Substitutions in a nanobody against a DUF3846 domain-containing protein

The target is a DUF3846 domain-containing protein: MTKALMIPTLTDQLPTIVEVNGLDGLQKAVEGFVEPVAGEDFTAWVNEEGKVKGMPFNPRADRFLHLAIPALSTWDCIVGPVIITGGADEDGEDTDISPELIERANEYLGLSLSL

The starting nanobody, numbered sequentially along its chain: QVQLVESGGGLVQAGGSLRLSCAASGRTISTLNVGWYRQAPGKQRELVAAIARVRYTLYGDFVKGRFTISRGNAKNTVYLQMNSLSVEDTAVYYCAANPGVRFSRRYLLPENMDYWGQGTQVTVSS

All structures and changes in binding described here are computational predictions, not experimental observations.

Step 1. Q: The binder's R102, in CDR3, forms salt bridges with target E35 and D76, lies against V37 and L72, and sits near the positive K51. What does R102H do? A: It is expected to reduce affinity, so the starting design stays. The variant has no reliably modelled position on the target. Histidine is shorter and mostly uncharged, and probably cannot span the acidic residues as arginine does.

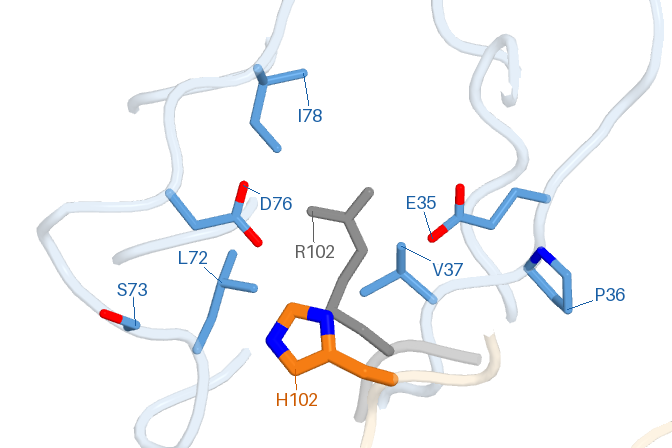
R102H, with the old side chain in gray, the new one in orange, and target residues including E35 and D76 in blue. Only one of the repeated predictions is pictured each time, with dashes for its possible hydrogen bonds; the text follows the consensus of the predictions, so the two can differ.

Step 2. Q: In the binder's CDR2, R53 grazes target A38, R55 pairs with target E93 and bonds backbone to backbone with G92, and Y56 rests on target V34 and P36, hydrogen bonding to the V34 backbone. What comes of R53Y+R55E+Y56F? A: This set is expected to reduce affinity sharply, and its contacts are uncertain. A glutamate near target E93 may be repelled, but no single substitution can be blamed.

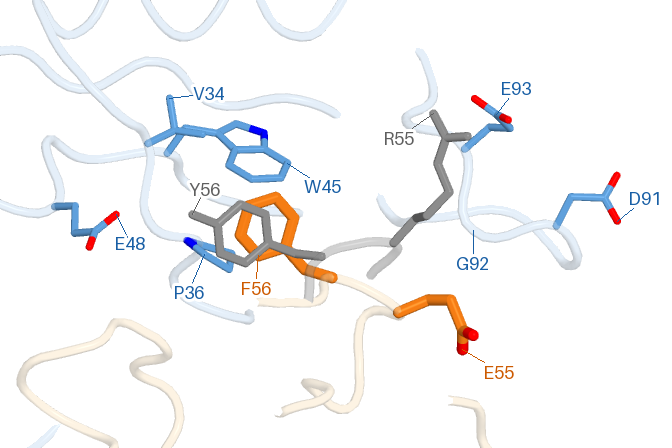
Y56F and R55E, with target V34, P36, G92 and E93.

Step 3. Q: Binder R55 meets target G92 and E93, while binder R102 bridges target E35 and D76. How does R55H+R102L fare? A: A large reduction in affinity is expected. No dependable complex emerges, though removing positive charge from both loops plausibly suits this acidic surface poorly.

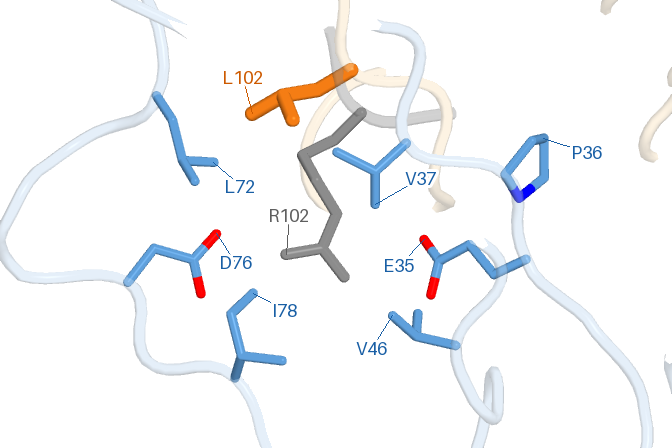
R102L among target E35, V37, L72 and D76.

Step 4. Q: In CDR3, binder V101 makes a backbone hydrogen bond with target A38 and nestles against A38, I69 and L72. Binder F103 covers target P36. What about V101F+F103R? A: Together they are expected to reduce affinity greatly. The new arrangement is unresolved. Phenylalanine may crowd the valine's site, or arginine may be a poor replacement for a ring lying on proline.

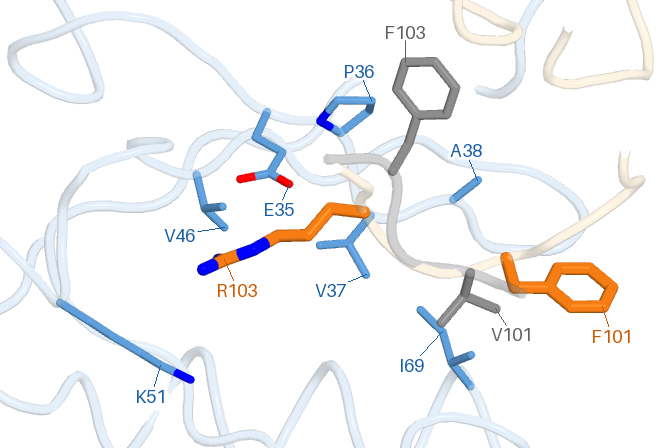
V101F and F103R, with target P36, A38 and I69.

Step 5. Q: Binder V54, in CDR2, touches P36, T43 and A88 on the target's strands, and binder V101 touches target A38, I69 and L72. What follows from V54T+V101Y? A: Affinity is expected to be much reduced, and the binder cannot be placed with confidence. Threonine is close to valine in shape, so the bulky tyrosine is the likelier cause, although this step does not separate them.

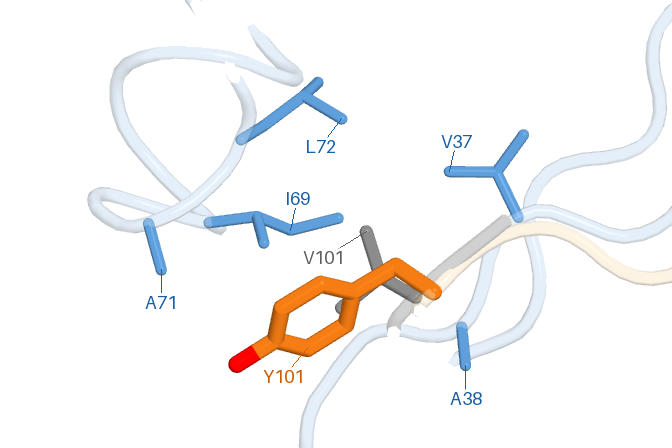
V101Y beside target A38, I69, A71 and L72.

Step 6. Q: Binder Y107, in CDR3, hydrogen bonds to target D76. What happens with Y107R? A: It is expected to enhance affinity, and the variant becomes the best design so far. R107 forms a salt bridge with target E35, although it lies near the target's positive K51 and binder R102 loses its contact with target L72. The added attraction to the acidic patch probably outweighs those costs.

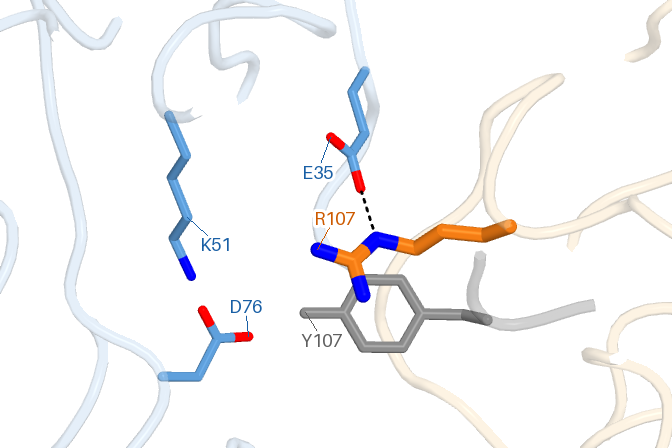
Y107R with target E35, K51 and D76.

Step 7. Q: Binder F103 now both covers target P36 and bonds to its backbone, and binder R107 pairs with target E35. Where does F103N+R107Y lead? A: To a large expected reduction in affinity, with no trustworthy picture of the contacts. The reversion presumably gives up the previous gain, and the small, polar asparagine may also leave the proline poorly covered.

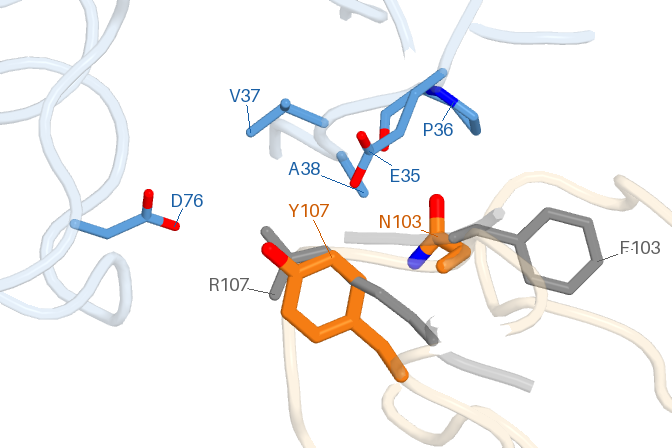
F103N and R107Y, with target E35, P36 and D76.

Step 8. Q: Binder R55 touches target G92 and bonds to the E90 backbone. Binder R102 pairs with target E35 and D76, and binder R107 with E35. What does R55F+R102N+R107K do? A: It is expected to reduce affinity severely. The binding geometry is left undetermined. Lysine keeps the charge at 107, so the charges lost at 55 and 102 are plausible causes, though neither is isolated.

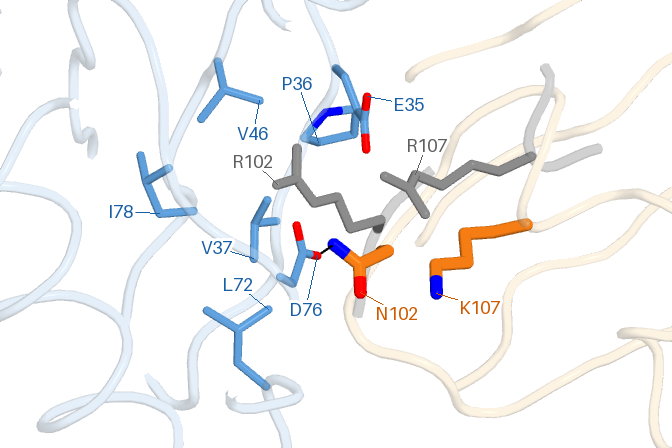
R102N and R107K, with target E35, V37 and D76.

Step 9. Q: Binder R53 lies against target A38, binder R102 bridges target E35 and D76, and binder S104 touches that same E35. How does R53Y+R102K+S104E compare? A: Greatly reduced affinity is expected, and no clear pose is found. Glutamate at 104 may repel target E35, while lysine lacks the broad, flat group that lets arginine engage neighbouring carboxylates together.

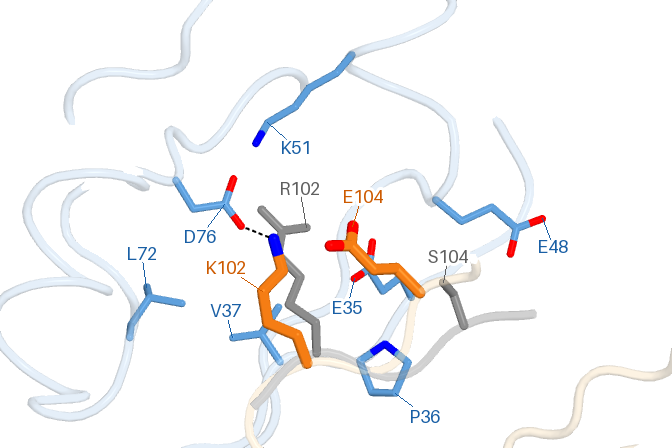
R102K and S104E, with target E35, E48, K51 and D76.

Step 10. Q: Binder V101 sits among target V37, I69 and L72, binder R102 pairs with target E35 and D76, and binder R105 just brushes target E48. What of V101Y+R102K+R105K? A: These substitutions are expected to reduce affinity substantially, leaving the contacts unknown. Net charge is unchanged, which suggests that side-chain shape in CDR3 matters as well as charge.

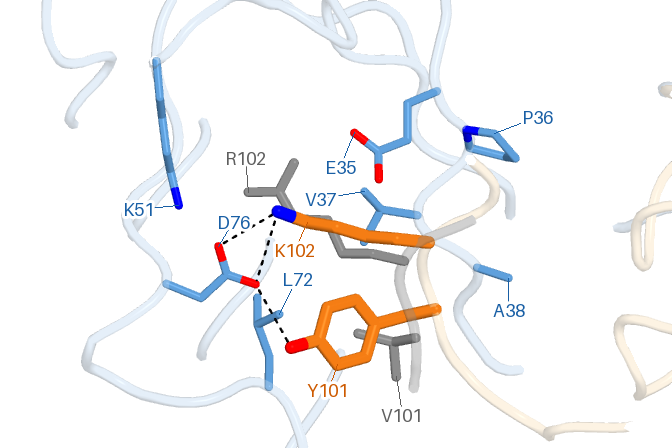
R102K and V101Y, with target E35, V37, L72 and D76.

Step 11. Q: Binder V54 contacts target P36, A38 and T43, binder R102 engages target E35 and D76, and binder F103 rests on target P36. What results from V54M+R102H+F103K? A: The expected reduction in affinity is large, and the complex is poorly defined. R102H alone is unfavorable in step 1, and the long, flexible side chains at 54 and 103 may further disturb the fit around the proline.

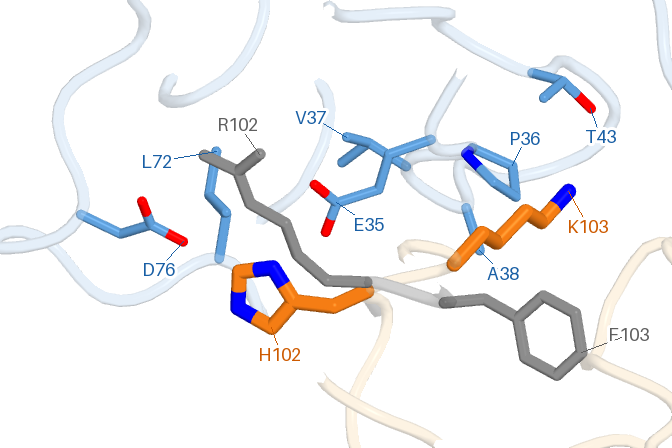
R102H and F103K laid onto the earlier design's pose, with target E35, P36 and D76.

Step 12. Q: Binder V54 still meets target P36, A38 and T43, and binder R102 still reaches target E35 and D76. What does V54Q+R102V bring? A: The pair is expected to reduce affinity markedly. New contacts cannot be assigned, but valine cannot form salt bridges, and glutamine may be too long for position 54.

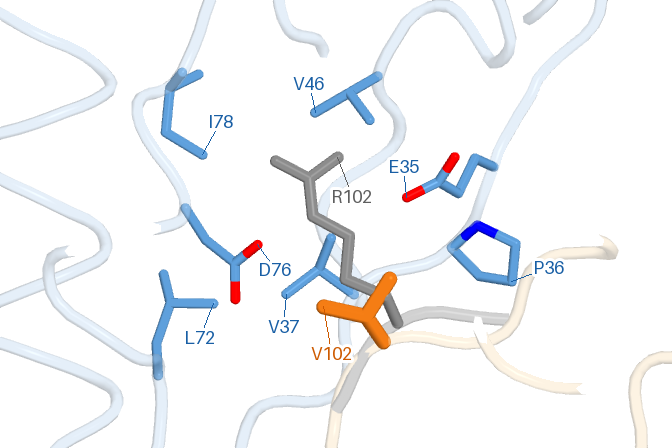
R102V with target E35, V37 and D76.

Step 13. Q: Binder R55 lies along the target's E90 and G92, and binder V101 against its V37, I69 and L72. What is the effect of R55G+V101G? A: A steep reduction in affinity is expected, with no settled binding mode. Glycine removes the side chains and may loosen both loops, making their hydrogen bonds harder to maintain.

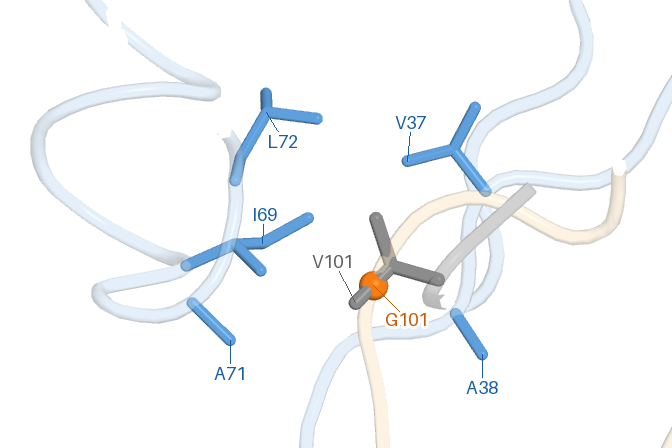
V101G with target V37, A38, I69 and L72.

Step 14. Q: Binder V101 contacts target V37, I69 and L72, binder R102 pairs with target E35 and D76, and binder S104 adjoins that E35. How does V101A+R102F+S104K turn out? A: It is expected to reduce affinity heavily, and its placement is uncertain. Alanine offers less nonpolar surface, and a positive charge at 104 apparently does not make up for the other changes.

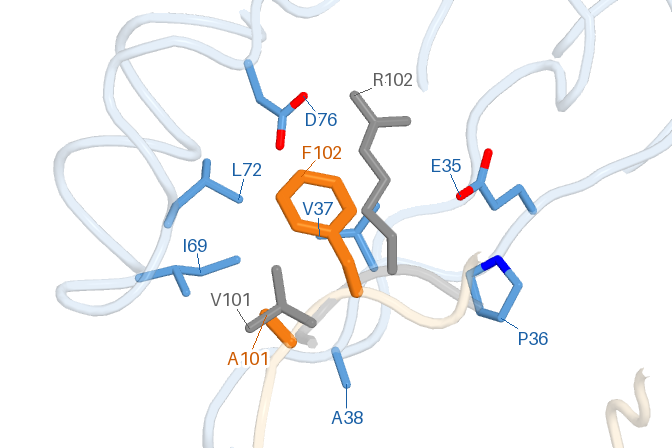
R102F and V101A, with target E35, I69, L72 and D76.

Step 15. Q: Binder V101 bonds through its backbone to target A38, and its side chain meets target V37, I69 and L72. What does V101S do alone? A: This one substitution is expected to reduce affinity greatly. No reliable structure shows the new contacts. Serine could in principle keep the backbone bond, so the loss probably reflects a small polar group facing a hydrophobic patch.

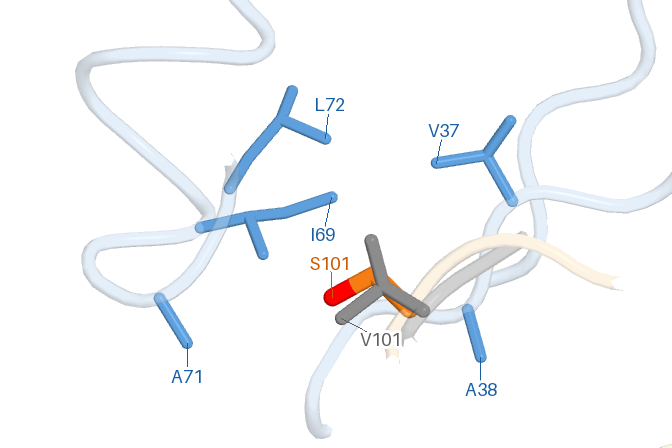
V101S with target V37, A38, I69 and L72.

Step 16. Q: In CDR2, binder A52 has no consistent target contact, and binder Y56 now lies against target V34, P36 and W45. What about A52S+Y56F? A: The pair is expected to enhance affinity and joins Y107R in the best design so far. S52 lightly touches target P36, and F56 keeps the tyrosine's partners, so the contacts explain little. Dropping the hydroxyl may suit this nonpolar surface, or serine may steady the loop. Either way, Y56F looks a less likely cause of the loss in step 2.

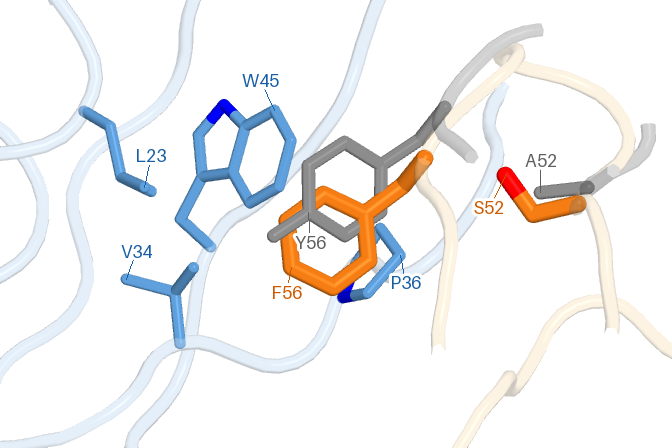
Y56F and A52S, with target L23, V34, P36 and W45.

Step 17. Q: Binder R55 rests on target G92, while binder V101 bonds to target A38 and touches I69 and L72. What comes of R55G+V101Y? A: Affinity is expected to be strongly reduced, and the modelled position is unreliable. Every variant with an aromatic ring at 101 fares similarly, hinting at limited room, although each also carries other substitutions.

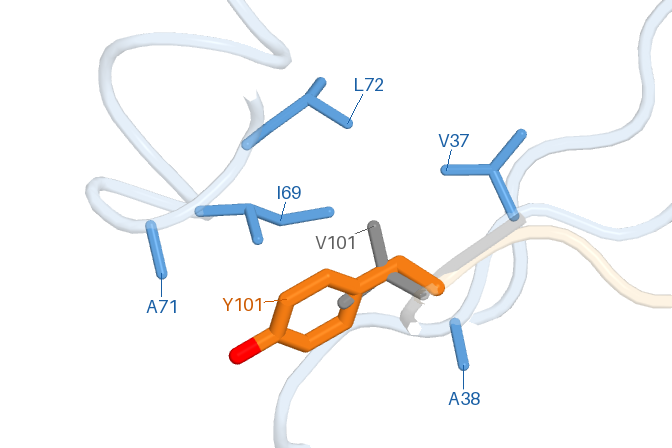
V101Y with target V37, A38, I69 and L72.

Step 18. Q: Binder V54 touches target P36 and A38, while the binder's L58 in CDR2 and L109 in CDR3 make no lasting target contact. What does V54T+L58I+L109G do? A: Enhanced affinity is expected, and all three are kept. T54 lies against target A38 and T43, while I58 and G109 remain without steady partners. Binder R55 gains contact with target A88 and a hydrogen bond to the D89 backbone, and binder V101 reaches target A71. Binder R102 leaves target V37, and binder R107 moves away from target K51, giving up a salt bridge it has acquired with D76. The loops may be settling differently, but no one substitution can take the credit.

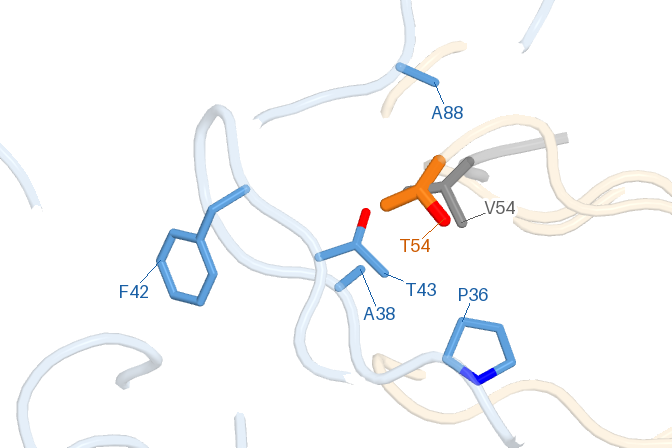
V54T with target P36, A38, T43 and A88.

The best design overall carries A52S+V54T+Y56F+L58I+Y107R+L109G and is expected to enhance affinity greatly relative to the start, with a confidently modelled interface. Its sequence is: QVQLVESGGGLVQAGGSLRLSCAASGRTISTLNVGWYRQAPGKQRELVAAISRTRFTIYGDFVKGRFTISRGNAKNTVYLQMNSLSVEDTAVYYCAANPGVRFSRRRLGPENMDYWGQGTQVTVSS

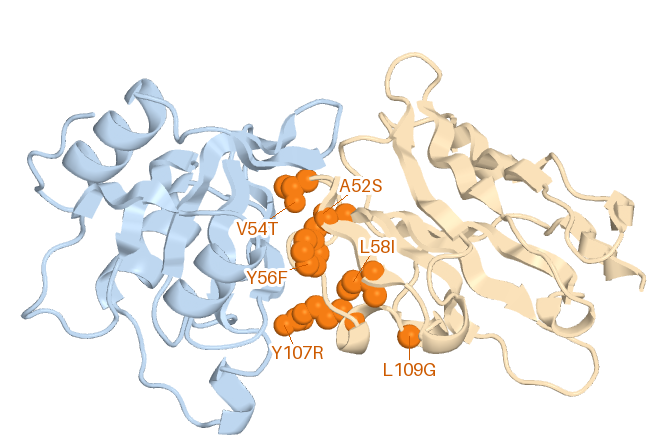
The final complex, with the target in pale blue, the binder in pale orange, and side chains that differ from the start as orange spheres.

What does this target want from a binder? The predictions favor a CDR3 that runs along a target strand, with binder V101 and F103 making backbone hydrogen bonds to target A38 and P36. Position 101 suits a compact hydrophobic side chain, valine, against target I69, A71 and L72, and 103 appears to suit a ring over the proline. Arginines serve the acidic residues: binder R102 pairs with target E35 and D76, binder R107 with target E35, and binder R106, never varied here, with target E48.

In CDR2, the favored design puts F56 on target V34, P36 and W45, a small branched residue at 54 against target A38 and T43, and R55 along the target's stretch from A88 to G92. These preferences rest on combined substitutions and are less certain.

The predictions argue most directly against serine at 101 and histidine at 102. The combinations also suggest avoiding aromatic or tiny residues at 101, other replacements for R102 including lysine, polar or charged residues at 103, and acidic side chains at 55 or 104, beside the target's own negative charges.